Antibody substitutions at the surface of a YcfA family protein

The target, a YcfA family protein from Bacteria candidate phyla: MPKIPTLKSREVEHILERAGFVFIRQKGSHRMYIQGMRAVVLPWHTKDLRKGTLSNIIARSGLSVEEFLNLR

The starting antibody Fv: VH: QVQLVQSGAEVKKPGASVKVSCKASGYDFTKSFINWVRQAPGQGLEWMGWIEFKRGRTNYAQKVQGRVTMTADTSTSTAYMDLRSLRSDDTAVYYCARLLLDDDDDDDEEKMVWGQGTTVTVSS VL: DIVMTQTPLSLSVTPGQPASISCKSSQSLPPLTPRHGIYWYLQKPGQPPQLLIYEMSNRASGVPDRFSGSGSGTDFTLKISRVEAEDVGIYYCMQISRKSDTFGQGTKVEIK

This is the structural model for those sequences.
């Protein structure tokens, strides 16, 4: 089972953009991204993302954990 | 109001090509993806691929890879799907579609906007 | 590739009665939970498809609460608690993956 590291919002945004997601808008403290028929919501702050939040983002991105981390 | 308006019906012979257009209006579509889905008579829906509108990046379904080219013209807000080497089993209604995130409520709701469809008939 | 199989392919329902449509994936969705990759569409007669349910259980804007989605593993279900005349059409499940999107064959719902 791949280990999910600690990541910040800017690092995750970079990964999503490299995966081909397009930033749509920021609504409050959350940024919204789309690729095809898939949408991802990213909390936007300076602290480390909680593991549950990061796991959910990875799942919604459609990438395996390995694929996601390789786009860092 | 977001709308996708497609080009009119086409009748083609086997071996020819068809290019279907999908014009978007009522929003900024430089931050969008256009999906293409077709439906053969009496059959279910078949996803063909998507194009990222601004950069022209594409992802094609394996079944049509090599025969399809999807393009976009941001100056006219129009996406195109070009299917080559047509066969009789390409006879279908072709739809363009776009995912929208609804801004009107507190909830992050997803909404799909579909074009009206373009009938392509391939016959000898 | 992931094949989505719907059952039944056709339903004939008395108005006001419940309906249930099953969708099974040919394999587990990789790193996705069922919640994130399963969508339901309705294609009413003469219309393009419309999104009913996104991410397995969330109703799209304007969809009545008589529609609900659920599932686990490879098995997913759309339920209509009380079928009305306006619910006639073909229902599709769809999965989204990083490689491609795949629709089920469709389930035609008719009123008796």
């Amino acid at each position: 089972m791949p280990k999910i590291p600690t990541l910040k919002s800017r690092e995750v945004e970079h990964i999503l953009e490299r995966a081909g997601f397009v930033f749509i808008r920021q609504k409050g403290s959350h940024r919204m991204y789309i690729q095809g028929m898939r949408a991802v919501v990213l909390p936007w702050h300076t602290k480390d993302l909680r593991k549950g939040t990061l796991s959910n983002i990875i799942a919604r991105s459609g990438l395996s954990v390995e694929e996601f981390l390789n786009l860092r | 109001q977001v709308q996708l308006v497609q080009s009119g019906a086409e009748v083609k012979k086997p071996g020819a090509s068809v290019k279907v257009s999908c014009k978007a209006s009522g929003y900024d579509f430089t931050k969008s993806f256009i999906n293409w889905v077709r439906q053969a008579p009496g059959q279910g829906l078949e996803w063909m691929g998507w194009i990222e509108f601004k950069r022209g990046r594409t992802n094609y379904a394996q079944k049509v890879q090599g025969r399809v080219t999807m393009t976009a013209d941001t100056s006219t807000s129009t996406a195109y799907m070009d299917l080559r080497s047509l066969r009789s089993d390409d006879t279908a209604v072709y739809y363009c579609a776009r995912l929208l995130l609804d801004d009107d409520d507190d909830d992050d709701e997803e909404k799909m906007v579909w074009g009206q469809g373009t009938t392509v008939t391939v016959s000898s | 590739d992931i094949v989505m199989t719907q059952t039944p392919l056709s339903l004939s329902v008395t108005p006001g009665q419940p309906a249930s449509i099953s969708c099974k994936s040919s394999q587990s969705l990789p790193p996705l939970t069922p919640r994130h990759g399963i969508y339901w569409y309705l294609q009413k007669p003469g219309q393009p498809p419309q999104l009913l349910i996104y991410e397995m259980s969330n109703r799209a804007s304007g969809v009545p609460d008589r529609f609900s989605g659920s599932g686990s593993g490879t098995d997913f279900t759309l339920k209509i608690s009380r079928v009305e005349a306006e619910d006639v059409g073909i229902y599709y499940c769809m999965q989204i993956s990083r490689k491609s999107d795949t629709f089920g064959q469709g389930t035609k719902v008719e009123i008796k």

The site spans target strands bearing Val22, Ile24, Met32 and Ile34 alongside the basic Arg25 and Lys27, a loop around Met37, and a helix bearing Asn56, Ala59 and Arg60. Antibody residues are marked heavy-chain or light-chain and numbered sequentially along each chain; unmarked residues are the target's. All structures, and all verdicts on whether binding rises, falls or holds, are computed rather than measured. Each mutant is made from and compared with the template, the best design so far.

1. What follows from changing heavy-chain asparagine 35 to lysine? The modelled interface deteriorates, and the starting design remains the template. The asparagine, in CDR-H1, lies against Met37. The mutant cannot be placed reliably on the target, so it is only an inference that a long, charged side chain fits poorly beside this methionine.

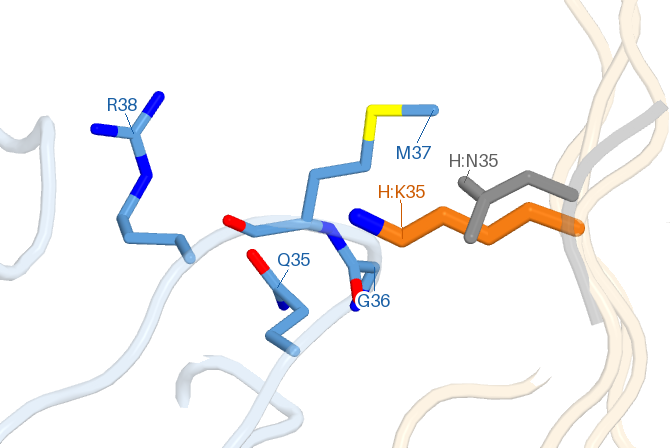
Heavy-chain asparagine 35 (gray) to lysine (orange), overlaid on the template's pose, with target Gln35, Gly36, Met37 and Arg38 in blue. In every panel, a dashed line is a polar contact in that particular model; the text goes by what most predictions agree on, which may be fewer bonds.

2. What is the effect of heavy-chain glutamate 110 to tryptophan with light-chain serine 97 to glycine? The modelled interaction gets stronger, and this mutant becomes the template. In CDR-H3 the glutamate only grazes the target, whereas tryptophan rests on Ile34 and Ala39, nonpolar partners that plausibly suit a large ring. Heavy-chain Leu99 and Leu101 give up Ile34, and light-chain Arg98 leaves Leu63. The glycine, in CDR-L3, keeps the backbone hydrogen bond to Arg38. This comparison alone cannot divide the credit.

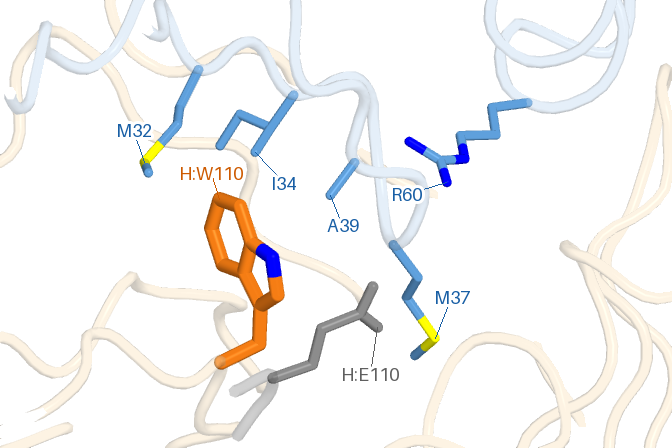
Heavy-chain glutamate 110 to tryptophan, with target Ile34, Met37, Ala39 and Arg60.

3. How does heavy-chain aspartate 108 to glutamate fare alongside light-chain arginine 98 to glutamine? The modelled interface is about as good as before, so the template stays. The aspartate's salt bridge to Lys27 and the arginine's to Glu67 both give way to glancing contacts. Neither bridge appears essential, perhaps because water competes well for exposed charges.

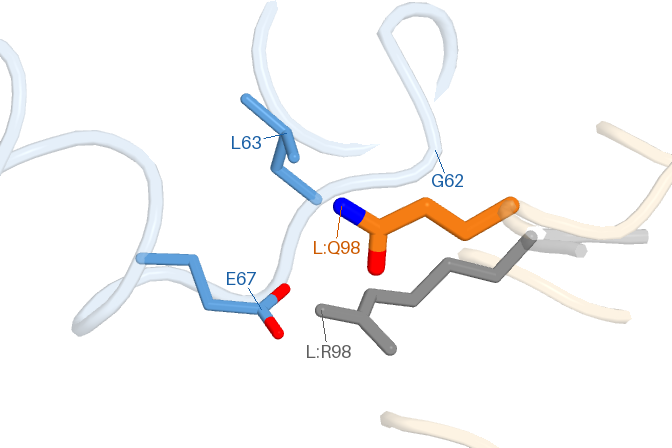
Light-chain arginine 98 to glutamine, with target Gly62, Leu63 and Glu67.

4. What if heavy-chain aspartate 108 to glutamate comes with light-chain glycine 97 to serine? The modelled interaction holds roughly steady, and neither substitution is kept. Glutamate trades Lys27 for contact with Val41 and a salt bridge to Arg60. The restored serine lacks the backbone bond to Arg38, while heavy-chain Lys31 gains a hydrogen bond to the Ile24 backbone. These shifts may cancel.

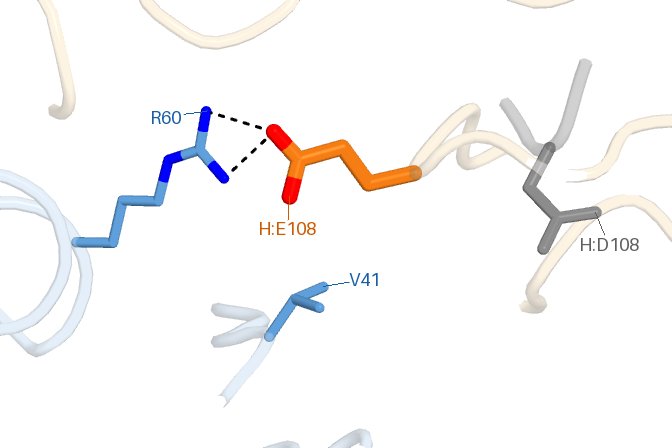
Heavy-chain aspartate 108 to glutamate, with target Val41 and Arg60 and the template overlaid on the new pose.

5. What does heavy-chain aspartate 108 to glutamate do alone? The modelled interface neither improves nor deteriorates appreciably, and the template stands. Glutamate lies along Lys27 and Met32 without the salt bridge. Since the result is similar with either serine or glycine at light-chain position 97, the tryptophan is the likelier source of the gain in mutant 2.

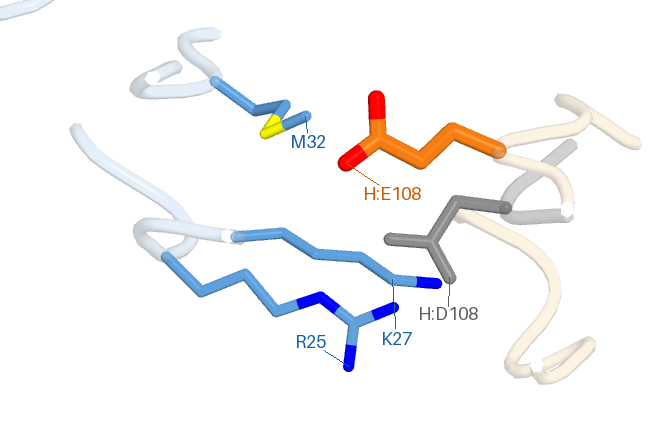
Heavy-chain aspartate 108 to glutamate, with target Arg25, Lys27 and Met32.

6. What comes of heavy-chain phenylalanine 33 to arginine, light-chain leucine 32 to aspartate and light-chain glycine 97 to isoleucine? The modelled interface deteriorates sharply, and the mutant is dropped. In the template, the CDR-H1 phenylalanine nestles among Val22, Ile34, Gln35 and Gly36, the leucine merely brushes Ser55, and the glycine's backbone bonds to Arg38. Replacing a well-packed ring with a charge is a plausible cause, but the mutant has no trustworthy pose and no substitution is isolated.

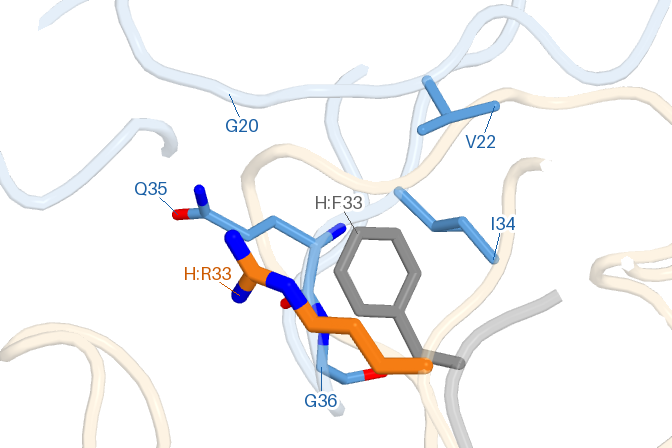
Heavy-chain phenylalanine 33 to arginine, overlaid on the template's pose, with target Val22, Ile34, Gln35 and Gly36.

7. How do heavy-chain aspartate 108 to tyrosine, light-chain histidine 36 to phenylalanine and light-chain arginine 98 to glutamine fare together? The modelled interface improves, and all three enter the template. Tyrosine leaves Lys27 to cover Met32 and Val41. The CDR-L1 phenylalanine spreads across Asn56, Ala59 and Arg60, where histidine meets only Arg60. Glutamine exchanges the Glu67 salt bridge for a hydrogen bond to the Gly62 backbone, and light-chain Gly97 loses its bond to Arg38. Broader nonpolar coverage may explain the joint gain.

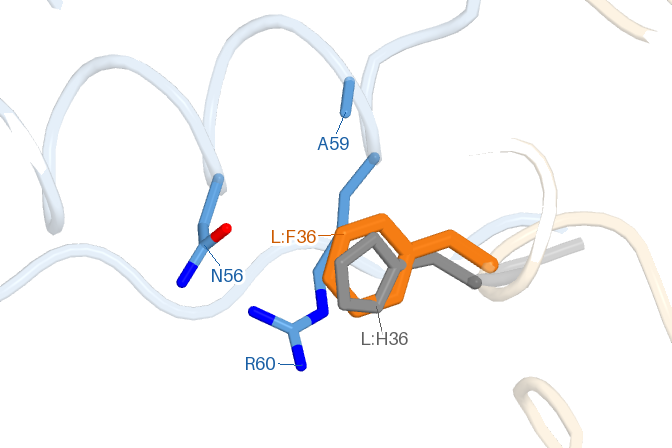
Light-chain histidine 36 to phenylalanine, with target Asn56, Ala59 and Arg60.

8. What happens on changing light-chain tyrosine 39 to glutamate? The modelled interaction gets stronger, making this the new template. The CDR-L1 tyrosine hydrogen-bonds to the Met37 backbone, whereas glutamate hardly reaches that residue, and light-chain Leu32 also loses contact with Ala59. The contacts do not explain the gain.

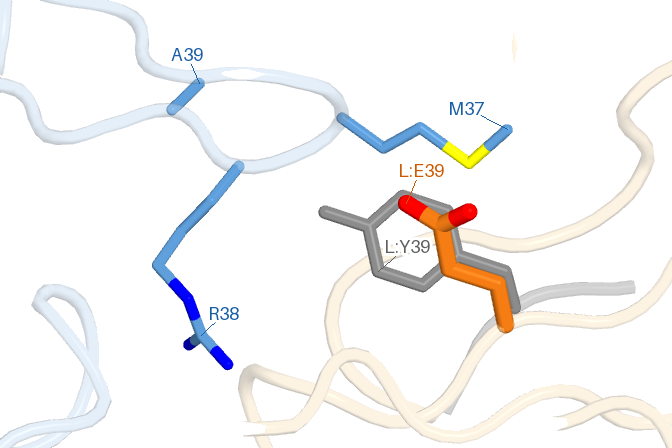
Light-chain tyrosine 39 to glutamate, with target Met37, Arg38 and Ala39.

9. What about light-chain threonine 33 to isoleucine with light-chain isoleucine 96 to valine? The modelled interaction gets weaker, so both are discarded. Light-chain position 33 has no lasting target contact in either form. Valine, in CDR-L3, retains the contacts with Met37 and Arg38, backbone bond included, and light-chain Leu32 regains Ala59. The shorter side chain may fit less snugly, but the contacts show no clear cause.

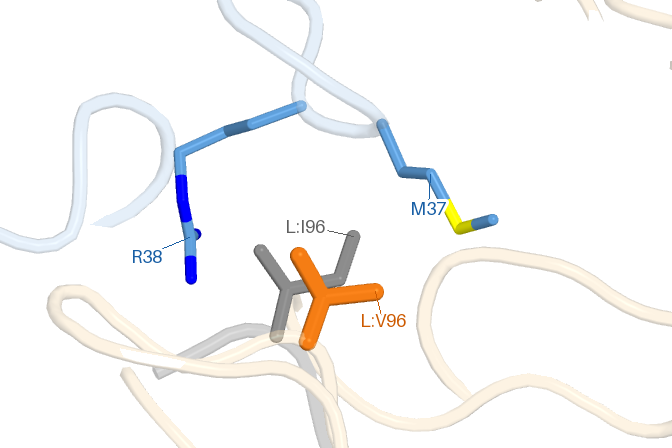
Light-chain isoleucine 96 to valine, with target Met37 and Arg38.

10. What results from heavy-chain aspartate 107 to lysine, light-chain phenylalanine 36 to methionine and light-chain glutamate 39 to tyrosine? The modelled interaction gets much weaker, and the template is retained. Lysine preserves the backbone bond to Lys27 but brings positive charge toward a basic patch. Methionine keeps Ala59 and Arg60 while losing Asn56. Tyrosine reverses the favorable substitution of mutant 8 and only skims Met37. Any of these could contribute.

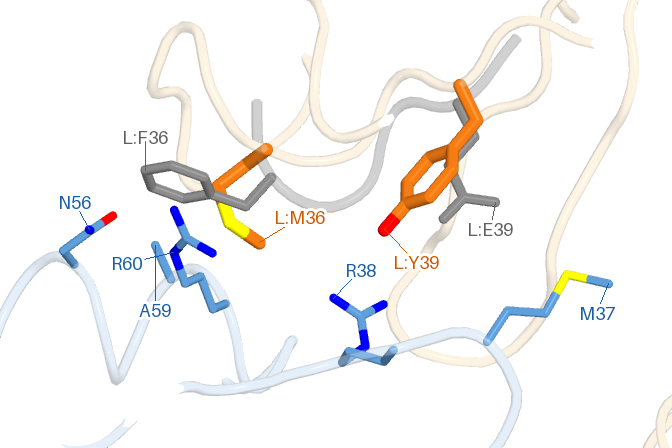
Light-chain phenylalanine 36 to methionine and glutamate 39 to tyrosine, with target Met37, Asn56, Ala59 and Arg60.

11. Where do heavy-chain lysine 31 to arginine, heavy-chain aspartate 103 to isoleucine and light-chain phenylalanine 36 to methionine lead? The modelled interface deteriorates, and none is carried forward. Arginine holds Ile24 as lysine does. Isoleucine gives up the Arg25 salt bridge and meets His30 and Met32, while heavy-chain Asp102 pairs with Arg25 and Lys27. Methionine touches only Ala59, and heavy-chain Tyr108 leaves Met32. With the charge pairing replaced, lost aromatic packing is a reasonable suspect.

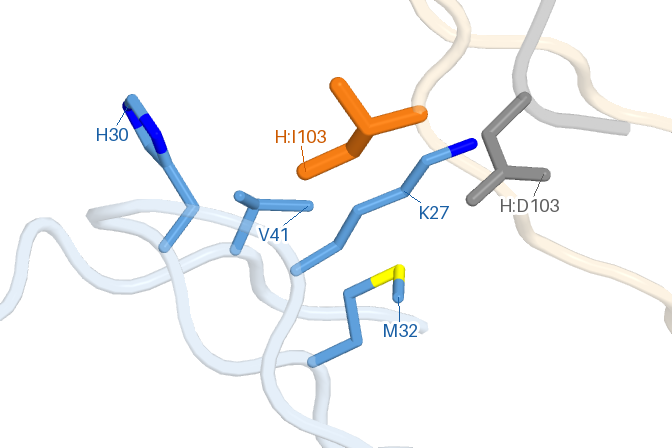
Heavy-chain aspartate 103 to isoleucine, with target Lys27, His30 and Met32 and the template overlaid on the new pose.

12. How does heavy-chain leucine 101 to valine combine with light-chain isoleucine 96 to valine? The modelled interaction gets weaker, leaving the template in place. The heavy-chain valine still meets Arg25 and Met32, but the light-chain valine loses Met37, and heavy-chain Lys31 loses its bond to Ile24. Together with mutant 9, this suggests that light-chain position 96 prefers isoleucine's extra carbon, although that substitution is not tested alone.

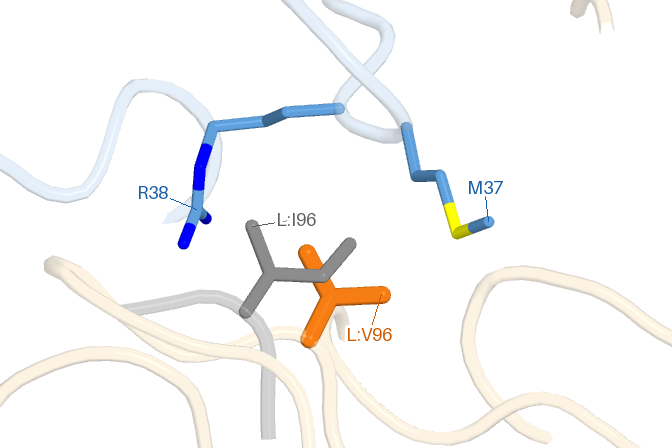
Light-chain isoleucine 96 to valine, beside target Met37 and Arg38.

13. What follows from heavy-chain leucine 101 to isoleucine, light-chain glycine 37 to leucine and light-chain glycine 97 to tryptophan? The modelled interaction stays about level, and the template is unchanged. Isoleucine keeps Met32, adds Ile34 and Ala39, and bonds to Arg25 through its backbone. Tryptophan rests on Gly62, and the new leucine scarcely reaches the target. Meanwhile heavy-chain Arg57 releases Gly20 and heavy-chain Asp107 releases Lys27, so lost hydrogen bonds may offset the added packing.

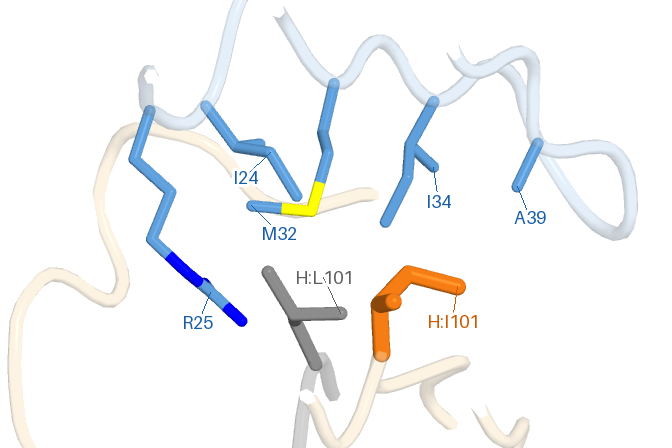
Heavy-chain leucine 101 to isoleucine, with target Arg25, Met32, Ile34 and Ala39.

14. What is the effect of heavy-chain arginine 57 to valine with light-chain glycine 37 to arginine? The modelled interface deteriorates, and the pair is set aside. The original CDR-H2 arginine lies against Gly20 and hydrogen-bonds to its backbone; valine does neither. The new light-chain arginine sits near Arg38, where like charges would repel. Either change could account for the loss.

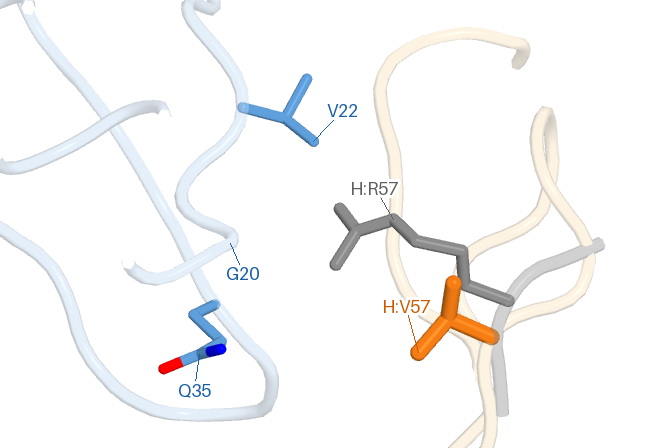
Heavy-chain arginine 57 to valine, with target Gly20, Val22 and Gln35.

15. What does heavy-chain tyrosine 108 to glutamate do? The modelled interaction gets weaker, so tyrosine stays. Glutamate reaches Val41 but not Met32, and neighboring heavy-chain Asp107 loses its backbone bond to Lys27. Since glutamate and aspartate fare alike in mutant 5, this position seems better served by a ring spanning Met32 and Val41 than by either acid.

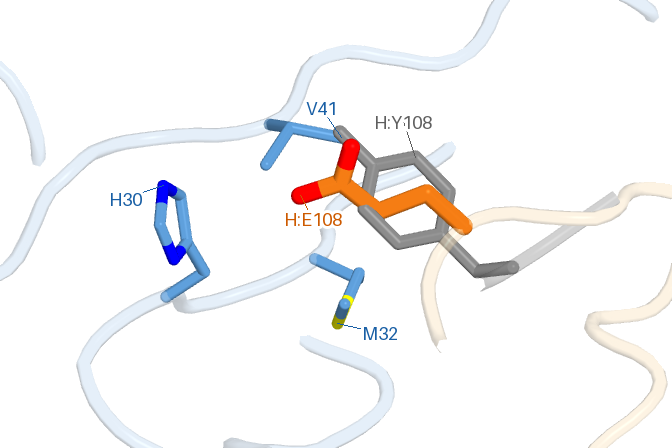
Heavy-chain tyrosine 108 to glutamate, with target His30, Met32 and Val41.

16. What comes of heavy-chain arginine 57 to threonine, heavy-chain aspartate 104 to phenylalanine and light-chain phenylalanine 36 to valine? The modelled interface deteriorates greatly, and the template stands. Threonine loses Gly20, the new phenylalanine finds no stable partner where aspartate grazes Lys27, and valine covers Ala59 and Arg60 but misses Asn56. Heavy-chain Lys31 also loses its bond to Ile24. Several losses probably add up.

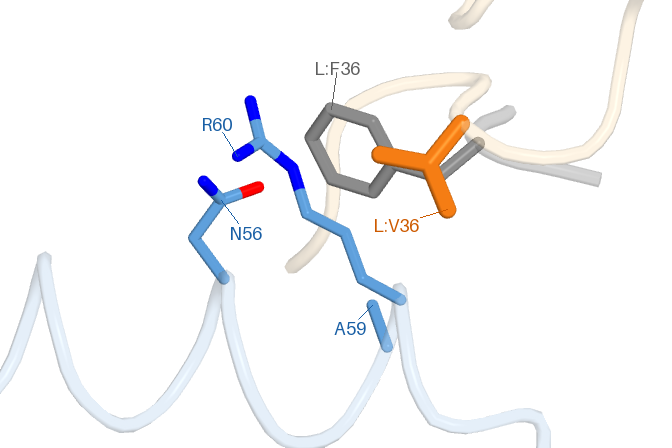
Light-chain phenylalanine 36 to valine, with target Asn56, Ala59 and Arg60.

17. How do light-chain phenylalanine 36 to aspartate and light-chain isoleucine 96 to glutamate fare? The modelled interaction gets far weaker, and neither is adopted. Aspartate forms a salt bridge with Arg60, and glutamate pairs with Arg38 and Arg60, but the ring's packing on the helix and isoleucine's contact with Met37 disappear. The charge pairs apparently cannot repay the lost nonpolar contact and the cost of stripping water from the acids.

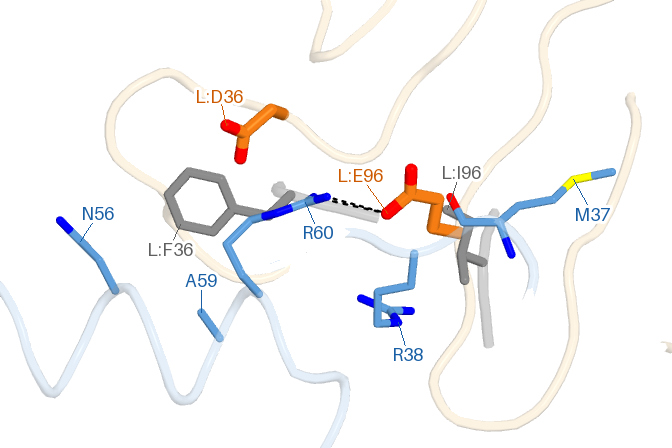
Light-chain isoleucine 96 to glutamate and phenylalanine 36 to aspartate, with target Met37, Arg38, Asn56, Ala59 and Arg60.

The best design overall is mutant 8: VH: QVQLVQSGAEVKKPGASVKVSCKASGYDFTKSFINWVRQAPGQGLEWMGWIEFKRGRTNYAQKVQGRVTMTADTSTSTAYMDLRSLRSDDTAVYYCARLLLDDDDDDYEWKMVWGQGTTVTVSS VL: DIVMTQTPLSLSVTPGQPASISCKSSQSLPPLTPRFGIEWYLQKPGQPPQLLIYEMSNRASGVPDRFSGSGSGTDFTLKISRVEAEDVGIYYCMQIGQKSDTFGQGTKVEIK

It carries heavy-chain Tyr108 and Trp110 and light-chain Phe36, Glu39, Gly97 and Gln98. Its modelled interaction is far stronger than the starting antibody's, and its interface is predicted with moderate confidence.

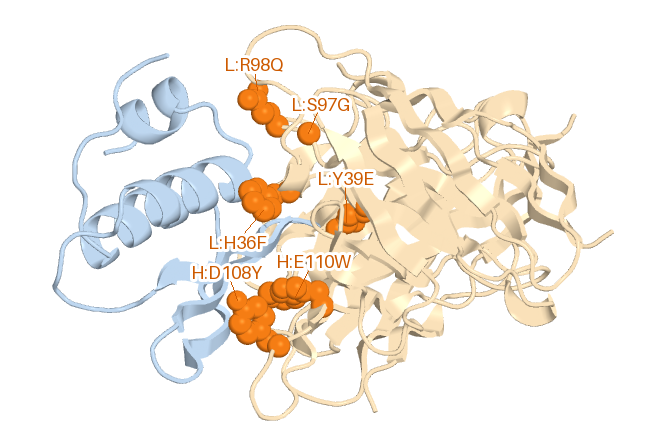
The final complex, with the target pale blue, the antibody pale orange and side chains that differ from the start as orange spheres.

The predictions favor aromatic side chains over the target's nonpolar patches: heavy-chain Tyr108 on Met32 and Val41, heavy-chain Trp110 on Ile34 and Ala39, heavy-chain Phe33 by Val22 and Ile34, and light-chain Phe36 along the helix. Of these, only the tyrosine is tested by a single substitution. Around Met37 they favor light-chain Ile96, the small, neutral heavy-chain Asn35 and, for unclear reasons, glutamate over tyrosine at light-chain position 39. The favored design also keeps polar links from heavy-chain Arg57 to Gly20, heavy-chain Lys31 to Ile24, and the acidic CDR-H3 to Arg25 and Lys27. Light-chain positions 97 and 98 appear more tolerant.

The predictions disfavor lysine at heavy-chain position 35. On the evidence of combined substitutions, they also disfavor shortening light-chain Ile96 or heavy-chain Arg57, adding positive charge near Lys27 or Arg38, and trading well-packed nonpolar side chains for charged ones, even when salt bridges result.